# Fitting a minibinder to an LprI-like domain

A binder at this site faces two kinds of chemistry side by side: nonpolar side chains on helices, and loops with exposed backbone and small polar groups. It has to cover the first without stranding the second away from hydrogen-bond partners. The target is a lysozyme inhibitor LprI-like N-terminal domain-containing protein from Burkholderiaceae, and the binder is a helical miniprotein of 93 residues. All structures and outcomes here are computed predictions, not measured in an experiment.

Target sequence: MRASIPYTVAALVLTAHPAFAAQLDCANATDQATLTQCANNSLKASDAKLNQTFRALQAKVSKPGKDKLQKAQRAWIAWRDAQCNFNASGSSDGSIHGMVLASCLDDLTKAQTKLLDSQLHCQEGDTACGGQ

Starting binder: MTPLQREAYELLEEGYREEAPKDEEARRNYEVFFSVHDRMKNEHFRQALLFKFLEFALRAARGEMSEKEKRRALKELNQILRADGFKPKFRLN

The predicted pose of the binder on its target:
Amino acid sequence: MRASIPYTVAALVLTAHPAFAAQLDCANATDQATLTQCANNSLKASDAKLNQTFRALQAKVSKPGKDKLQKAQRAWIAWRDAQCNFNASGSSDGSIHGMVLASCLDDLTKAQTKLLDSQLHCQEGDTACGGQ
Amino acid sequence: MTPLQREAYELLEEGYREEAPKDEEARRNYEVFFSVHDRMKNEHFRQALLFKFLEFALRAARGEMSEKEKRRALKELNQILRADGFKPKFRLN
């Protein structure tokens, strides 16, 4: 006996049926607008985590180290934005552009957070770490 | 995968079994999808590919798409692949 795909399940998948709750269900998002919002929300969270990690590192490093760290972070932000605008330019005429841009920014922001976090765990005198 | 994503994937497996013997273009498109989906790195792009391809495949099987609409949908699927570092594998002709 052939197992029939339930019409109700297929209709729910295609109609992008968000839950009745006010929360955005990103694991089950099916429409482009929701997928884009989910990527933007992920970026907002990773930006917040980066800023938290940056402030913690800033508090740990020396006064000359604070200046160098701040300059490095500003340069990195400019680079991140330019890189992701380039990466997303191939989709600039498509409905996915916002999702691609936000996802690129999110990925790079998470990677930078890991880099800064590794500096927080440096022991005194470790010459591979900055701002001592 | 979530239960909903797994159900969507199973719908595509059944659609492949039904359409591939009778529609070579559909067969090609399904085979591209299955060759890339699990290798995609970004979770947002993998999820978008799954549901966008499901919508495309169901509408195509129902005869609900003109050739112009099919080419536009395939172009968008290729943009998702390019965003994740793949070559554009869906054929537009």
């Amino acid at each position: 006996m052939r197992a029939s795909i339930p019409y109700t399940v297929a209709a729910l998948v295609l109609t992008a049926h968000p839950a009745f709750a006010a929360q955005l269900d990103c694991a089950n998002a099916t429409d482009q607008a929701t997928l884009t919002q989910c990527a933007n929300n992920s970026l907002k969270a990773s930006d917040a985590k980066l800023n938290q990690t940056f402030r913690a590192l800033q508090a740990k490093v020396s006064k000359p180290g604070k200046d160098k760290l701040q300059k490095a972070q500003r340069a990195w932000i400019a680079w991140r934005d330019a890189q992701c605008n380039f990466n997303a330019s191939g989709s600039s005429d498509g409905s996915i552009h916002g999702m691609v841009l936000a996802s690129c920014l999110d990925d790079l922001t998470k990677a930078q957070t890991k880099l800064l976090d590794s500096q927080l765990h440096c022991q005194e005198g470790d010459t591979a770490c900055g701002g001592q | 995968m979530t239960p909903l994503q797994r159900e969507a994937y199973e719908l595509l497996e059944e659609g492949y079994r039904e359409e591939a013997p009778k529609d070579e273009e559909a067969r090609r498109n399904y085979e591209v999808f299955f060759s890339v989906h699990d290798r995609m790195k970004n979770e947002h792009f993998r999820q978008a590919l799954l549901f966008k391809f499901l919508e495309f495949a169901l509408r195509a099987a129902r005869g609900e798409m003109s050739e112009k609409e099919k080419r536009r949908a395939l172009k968008e699927l290729n943009q998702i692949l390019r965003a994740d570092g793949f070559k554009p594998k869906f054929r537009l002709n």

Binder helix 3 lies against target Leu35, Ala39 and Met99, while helix 4 meets target Ile96 and Val100. The binder's N-terminus sits by the target loop running from Cys26 to Asp31. Each step edits the best design so far, the incumbent, and is judged against it.

## The aromatic residues of helix 3

Step 1, F51L, ranks lower than the starting design. Binder Phe51 rests against target Val13 and Thr30, and with the smaller leucine the calculation finds no reliable arrangement of the complex. That leaves no new contacts from which to read a cause.

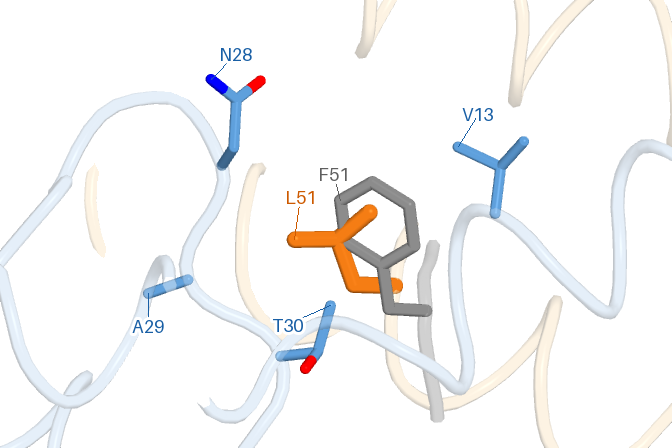
F51L beside target Val13, Asn28, Ala29 and Thr30, with the old side chain gray, the new one orange and target residues blue. Only one of the repeated predictions is pictured each time, with dashes for its possible hydrogen bonds; the text goes by what most predictions agree on, which may be fewer bonds.

Step 2, F45W, is disfavored by the calculation. Binder Phe45 covers Met99, Val100 and Ser103 on a target helix, whereas the tryptophan variant cannot be placed with confidence. The larger ring system may need more room than this patch offers.

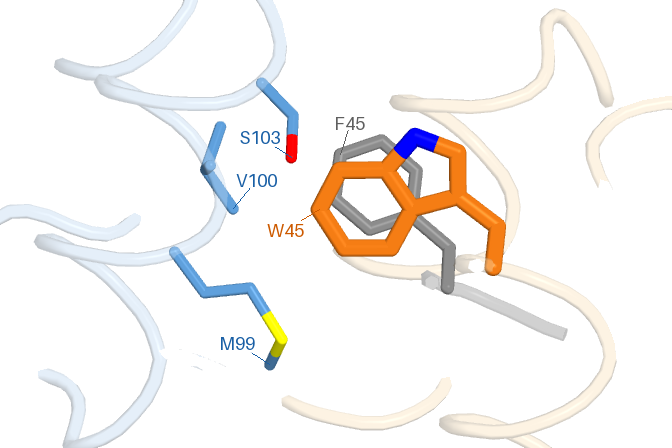
F45W with target Met99, Val100 and Ser103.

## The target's N-terminal stretch and the Ala27 loop

In step 3, E14Y ranks about level with the incumbent and is not kept. Binder Glu14, in helix 1, touches target Ile5; tyrosine hydrogen-bonds to that residue's backbone and leans on target Tyr7. The binder shifts, and its His44 gains contacts with target Ser103 and Asp106, while helix 1 loses packing elsewhere on target Ile5, Val9 and Val13. Gains and losses plausibly cancel.

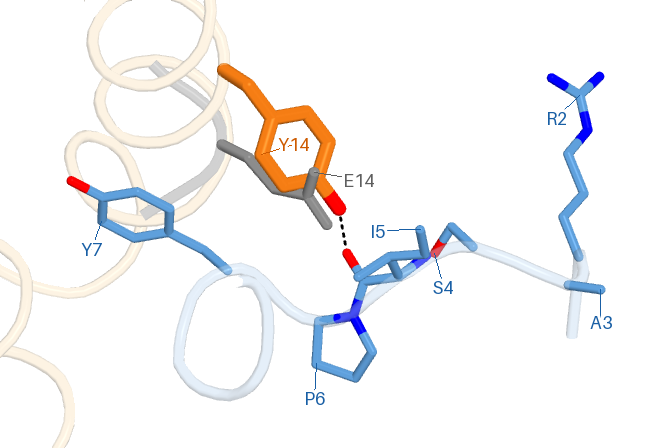
E14Y alongside the target stretch from Arg2 to Tyr7.

Step 4 pairs E7R with Q47R and scores below the incumbent. Binder Glu7 touches target Val9, while binder Gln47, in helix 3, lies on target Leu35 and hydrogen-bonds to the backbone of Cys26, Ala27 and Ala29. The double arginine variant yields no dependable complex, and this step cannot divide the blame.

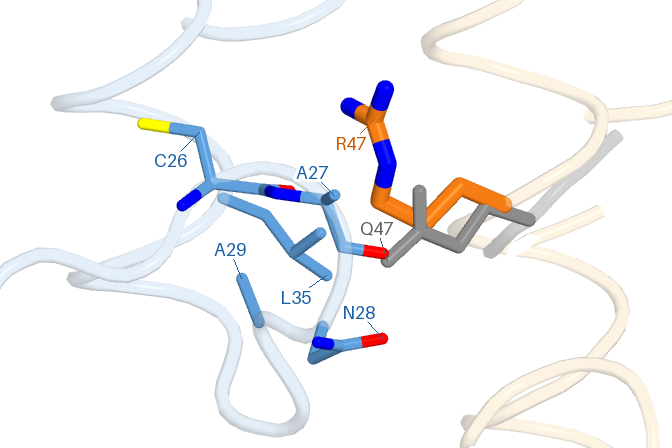
Q47R near target Cys26, Ala27, Ala29 and Leu35.

Step 5, Q47F alone, is predicted to be damaging. The binder's placement becomes uncertain here too. A phenyl ring cannot make the hydrogen bonds that the glutamine amide offers the target loop, which suggests that those bonds help locate the binder.

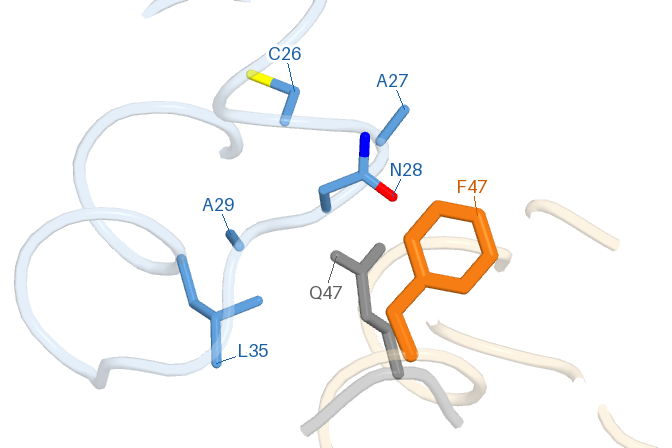
Q47F with the target's Cys26 to Ala29 segment and Leu35.

L58Y, step 6, is predicted to be tolerated without advantage, so the incumbent stays. Binder Leu58 in helix 3 only grazes target Leu14, whereas tyrosine lies against target Tyr7, Ala10, Ala11 and Leu14. Other binder residues gain contacts with target Pro6 and Tyr7 and lose some with Ile5 and Val9. Broader contact with this stretch does not by itself improve the design.

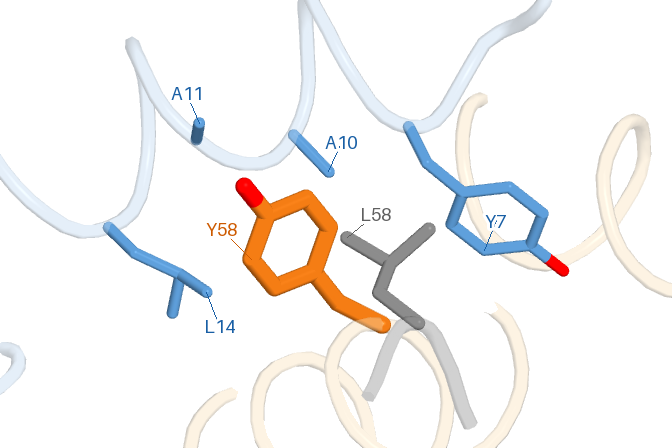
L58Y among target Tyr7, Ala10, Ala11 and Leu14.

## The Met99 patch and helix 1

Step 7, F45L, ranks higher and becomes the incumbent. Binder Leu45 still meets target Met99 and Ser103 but gives up the phenylalanine's contact with Val100. Taken with the tryptophan result, this suggests that a compact hydrophobic side chain fits the helix surface more comfortably than a ring.

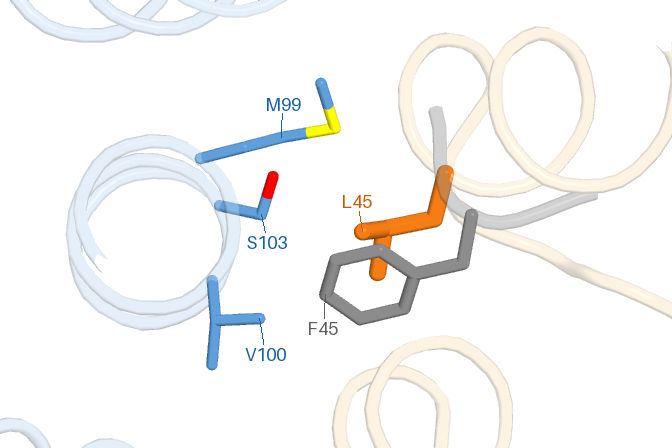
F45L against target Met99, Val100 and Ser103.

Step 8, L12A, leaves the ranking essentially unchanged and is not carried forward. Neither leucine nor alanine at this helix 1 position keeps a consistent contact with the target, so the interface probably has little to lose.

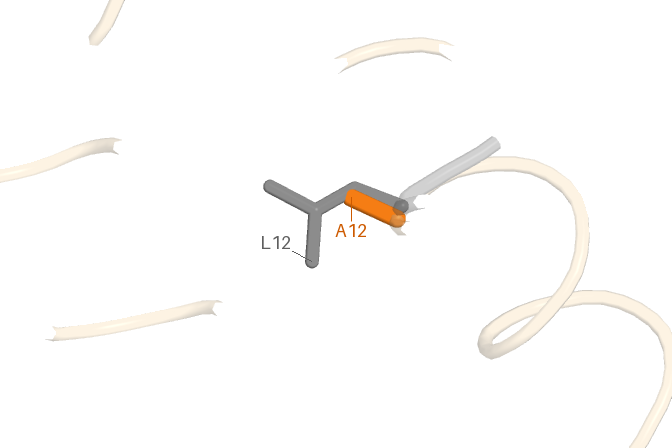
L12A, with no target residue near enough to be drawn.

## Around target Ala27 and Thr30

Step 9 makes F51L on the Leu45 incumbent and scores below it. This time the contacts can be read: binder Leu51 retains target Thr30 but loses Val13. That difference alone does not establish the cause.

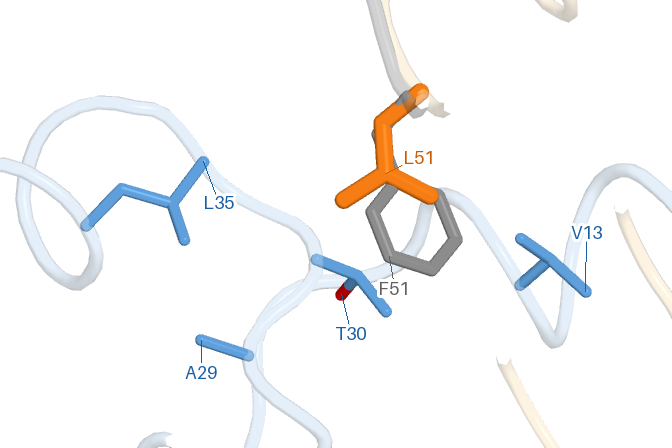
F51L with target Val13, Ala29, Thr30 and Leu35.

Step 10 combines Q5L and Q47F and is strongly disfavored. Both binder glutamines hydrogen-bond to the backbone of target Ala27, with Gln47 also reaching Cys26 and Ala29. Neither replacement side chain can do so, and no trustworthy complex emerges. Losing these polar anchors is a likely cause, although the share due to Q5L is unknown.

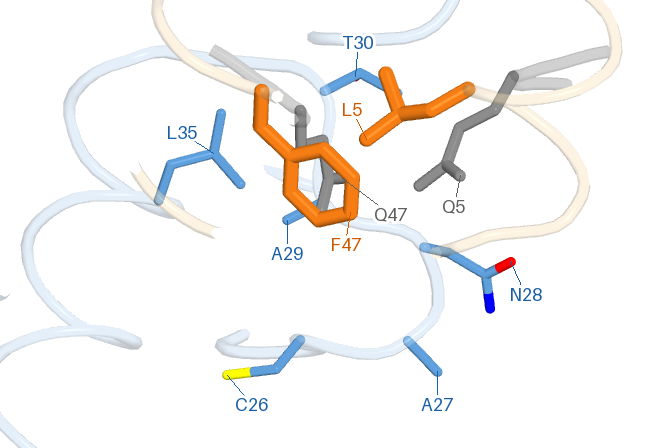
Q47F and Q5L around target Cys26 to Thr30 and Leu35.

In step 11, F51Q scores far above the incumbent and replaces it. Binder Gln51 touches target Thr30 and no longer Val13, just as leucine did, so losing Val13 cannot by itself explain the leucine results. The binder also shifts: its Gln47 settles against target Ala27, its Ala48 against Leu35 and its Glu76 against Ile96. Binder Thr2 leaves target Ala27, and Gln47 loses its bond to target Cys26.

An amide may suit the polar loop edge better than either hydrophobic side chain, or it may allow better seating overall. Both are inferences, as Gln51 shows no hydrogen bond to the target.

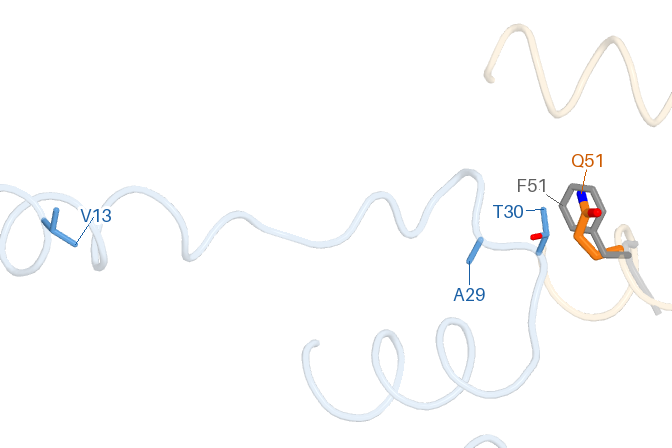
F51Q beside target Val13, Ala29 and Thr30.

Step 12, T2E, ranks far lower than the incumbent, which now carries Leu45 and Gln51. Binder Thr2 both touches and hydrogen-bonds to target Asn28; glutamate lies against Ala27 instead. Binder Gln47 regains its bond to target Cys26, but helix 3 loses packing on target Ala27, Leu35 and Met99. The short hydroxyl side chain seems better matched to Asn28 than a long, charged one.

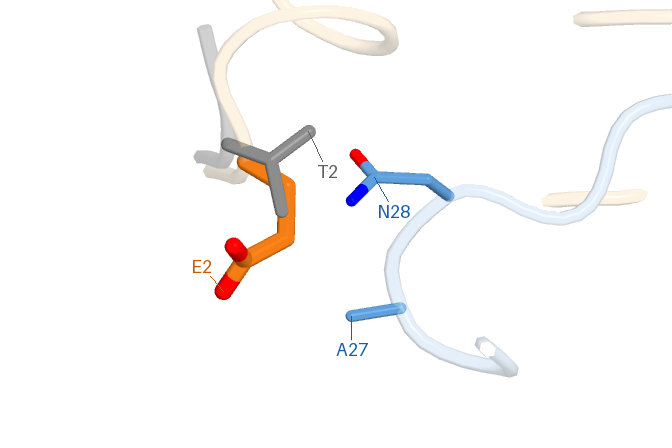
T2E near target Ala27 and Asn28, with the old binder laid onto the new pose.

## Helix 3 along target Gln32 and Leu35

K52L, step 13, is predicted to be very damaging. Binder Lys52 hydrogen-bonds to target Gln32, which leucine merely touches. Binder His44 also loses target Cys38 and binder Ala48 loses target Leu35, despite gains at the Ala27 loop. Leucine apparently gives up a polar interaction without reaching enough nonpolar surface in exchange.

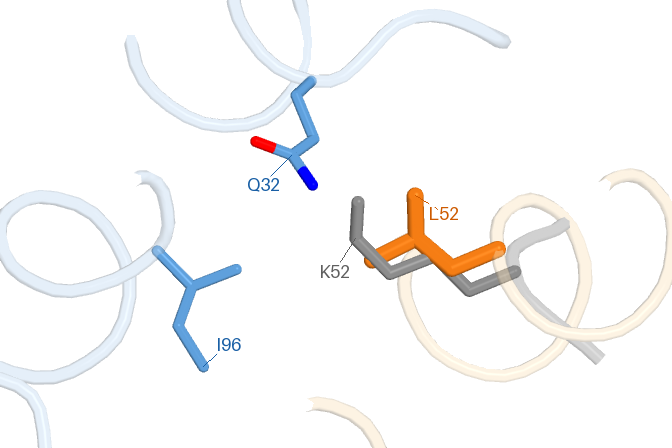
K52L with target Gln32 and Ile96.

Step 14, H44I with L45Q, is disfavored. Binder His44 contacts target Cys38, Ala39 and Ser42, and isoleucine trades Ser42 for Leu35 and Met99. Next door, binder Gln45 keeps target Ser103 but loses the leucine's contact with Met99. Putting an amide on that nonpolar patch may be the cost, though this step does not separate the two edits.

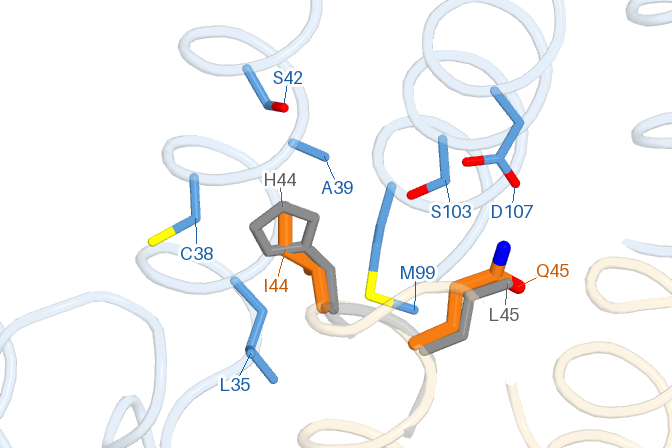
H44I and L45Q facing target Leu35, Cys38, Ala39, Ser42, Met99 and Ser103.

Step 15 brings Q47K and A48L, and scores far below the incumbent. Binder Lys47 only brushes target Cys26, abandoning the glutamine's bonds to Ala27 and Ala29. Binder Leu48 meets target Ile96 and Met99, where alanine met Leu35 and Met99. Some contacts appear elsewhere, but binder Thr2 and Gln5 lose their hydrogen bonds to the target loop, suggesting that this whole polar network is disturbed.

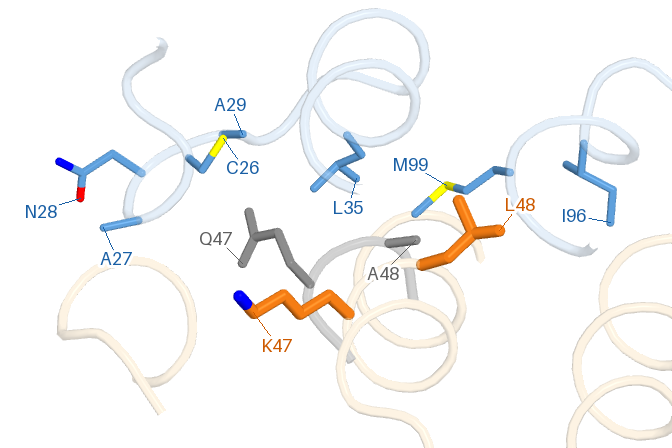
Q47K and A48L with target Cys26 to Ala29, Leu35, Ile96 and Met99.

Step 16 applies Q47F to the present incumbent and ranks far lower. Without the amide that bonds to target Ala27 and Ala29, the binder again has no convincing placement. Leu45 and Gln51 evidently do not make binder Gln47 dispensable.

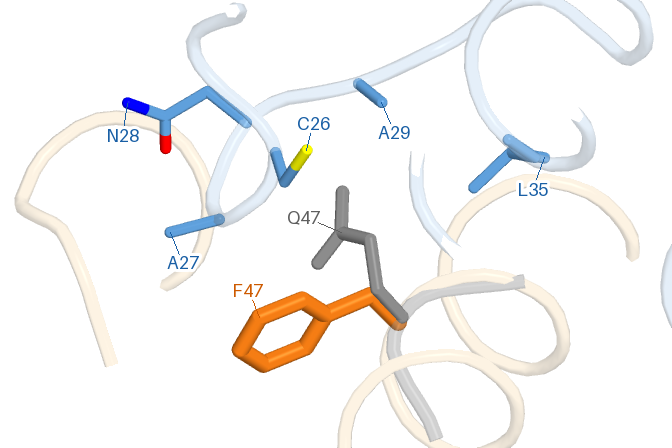
Q47F by target Ala27, Ala29 and Leu35, with the variant laid onto the earlier design's pose.

Q47R by itself, step 17, scores below the incumbent. Binder Arg47 touches target Ala27 but makes neither of the glutamine's backbone bonds. The binder moves, separating its His44 from target Cys38 and its Leu45 from target Met99. Arginine can donate hydrogen bonds, so the position probably needs glutamine's length and geometry as well as its polarity.

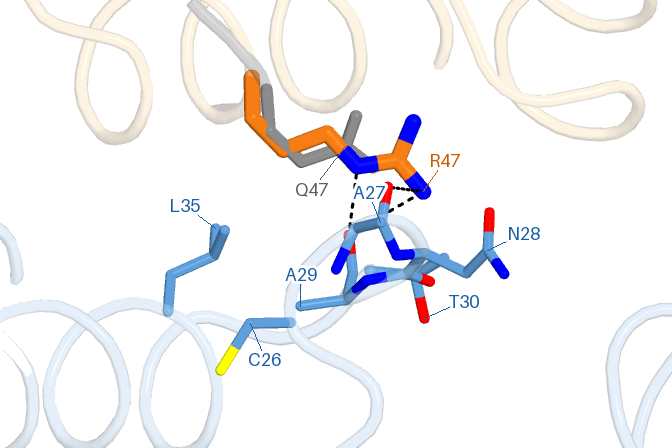
Q47R beside target Cys26 to Thr30 and Leu35.

## Helices 4 and 3 against the target helices

Step 18, Q79L plus A83L, is strongly disfavored by the calculation. In helix 4, binder Gln79 hydrogen-bonds to the backbone of target Gly90 and touches Ser91; leucine keeps Ser91 and adds Val100 but forfeits the bond. Binder Leu83 meets target Val100, as alanine did. The complex shifts, costing helix 3 contacts with target Ala39 and Met99 and a bond to Ala27. The lost Gly90 bond, the added bulk, or both could be responsible.

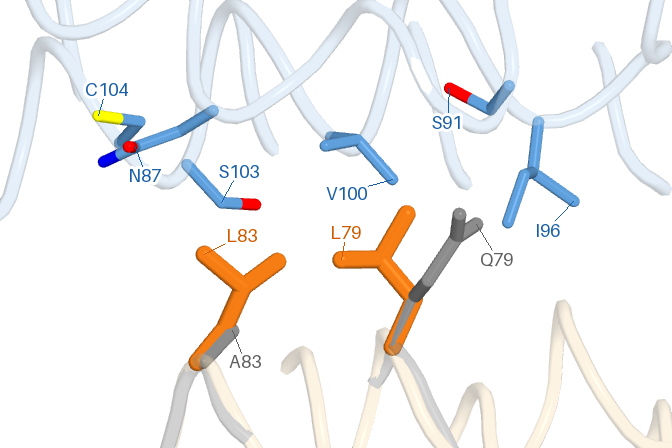
Q79L and A83L near target Ser91, Ile96 and Val100, with the old binder laid onto the new pose.

Step 19, H44I with K52F, is predicted to be advantageous, and both edits are kept. Binder Ile44 holds target Cys38 and Ala39 and exchanges the histidine's Ser42 contact for Leu35. Binder Phe52 loses the lysine's hydrogen bond but spans target Gln32, Leu35 and Met99, while binder Ala48 loses target Leu35. The ring reaches nonpolar surface that Leu52 did not, which may repay the missing bond, but the gain can only be credited to the pair.

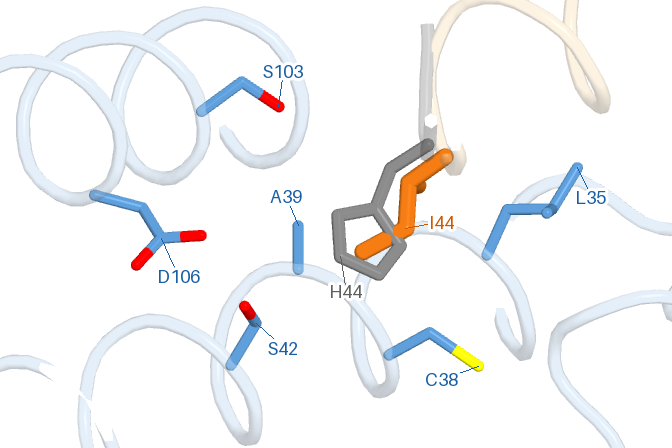
H44I with target Leu35, Cys38, Ala39 and Ser42.

## The whole interface

The best design overall carries H44I, F45L, F51Q and K52F. It ranks far higher than the start, and its interface is predicted with confidence.

Final binder: MTPLQREAYELLEEGYREEAPKDEEARRNYEVFFSVHDRMKNEILRQALLQFFLEFALRAARGEMSEKEKRRALKELNQILRADGFKPKFRLN

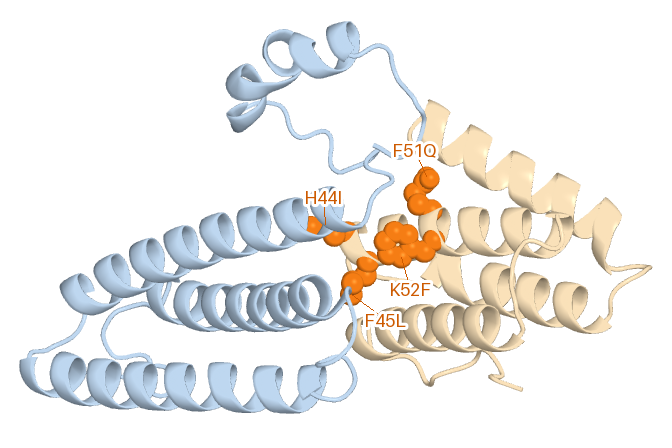
The final complex, with the target pale blue, the binder pale orange and side chains that differ from the start as orange spheres.

The predictions favor a nonpolar center on binder helix 3, bordered by well-matched polar groups. Binder Ile44 and Phe52, supported as a pair, cover the surface around target Leu35, while a compact leucine at 45 and the small Ala48 meet target Met99. Toward the loop, the calculation prefers glutamine at binder 47 for its backbone bonds, glutamine at 51 beside target Thr30, and threonine at 2 for target Asn28. Binder Gln5 and Gln79 also bond to target backbone and look worth keeping, although each is edited only in a pair.

The predictions argue against aromatic or positively charged replacements for binder Gln47, tryptophan at 45, glutamate at 2, leucine at 51 or 52, and leucines at 79 and 83 together. Extra contact with the target's N-terminal stretch brings no computed benefit. What the predictions favor is hydrophobic side chains sized to the target's helices, with the loops left to neutral polar partners.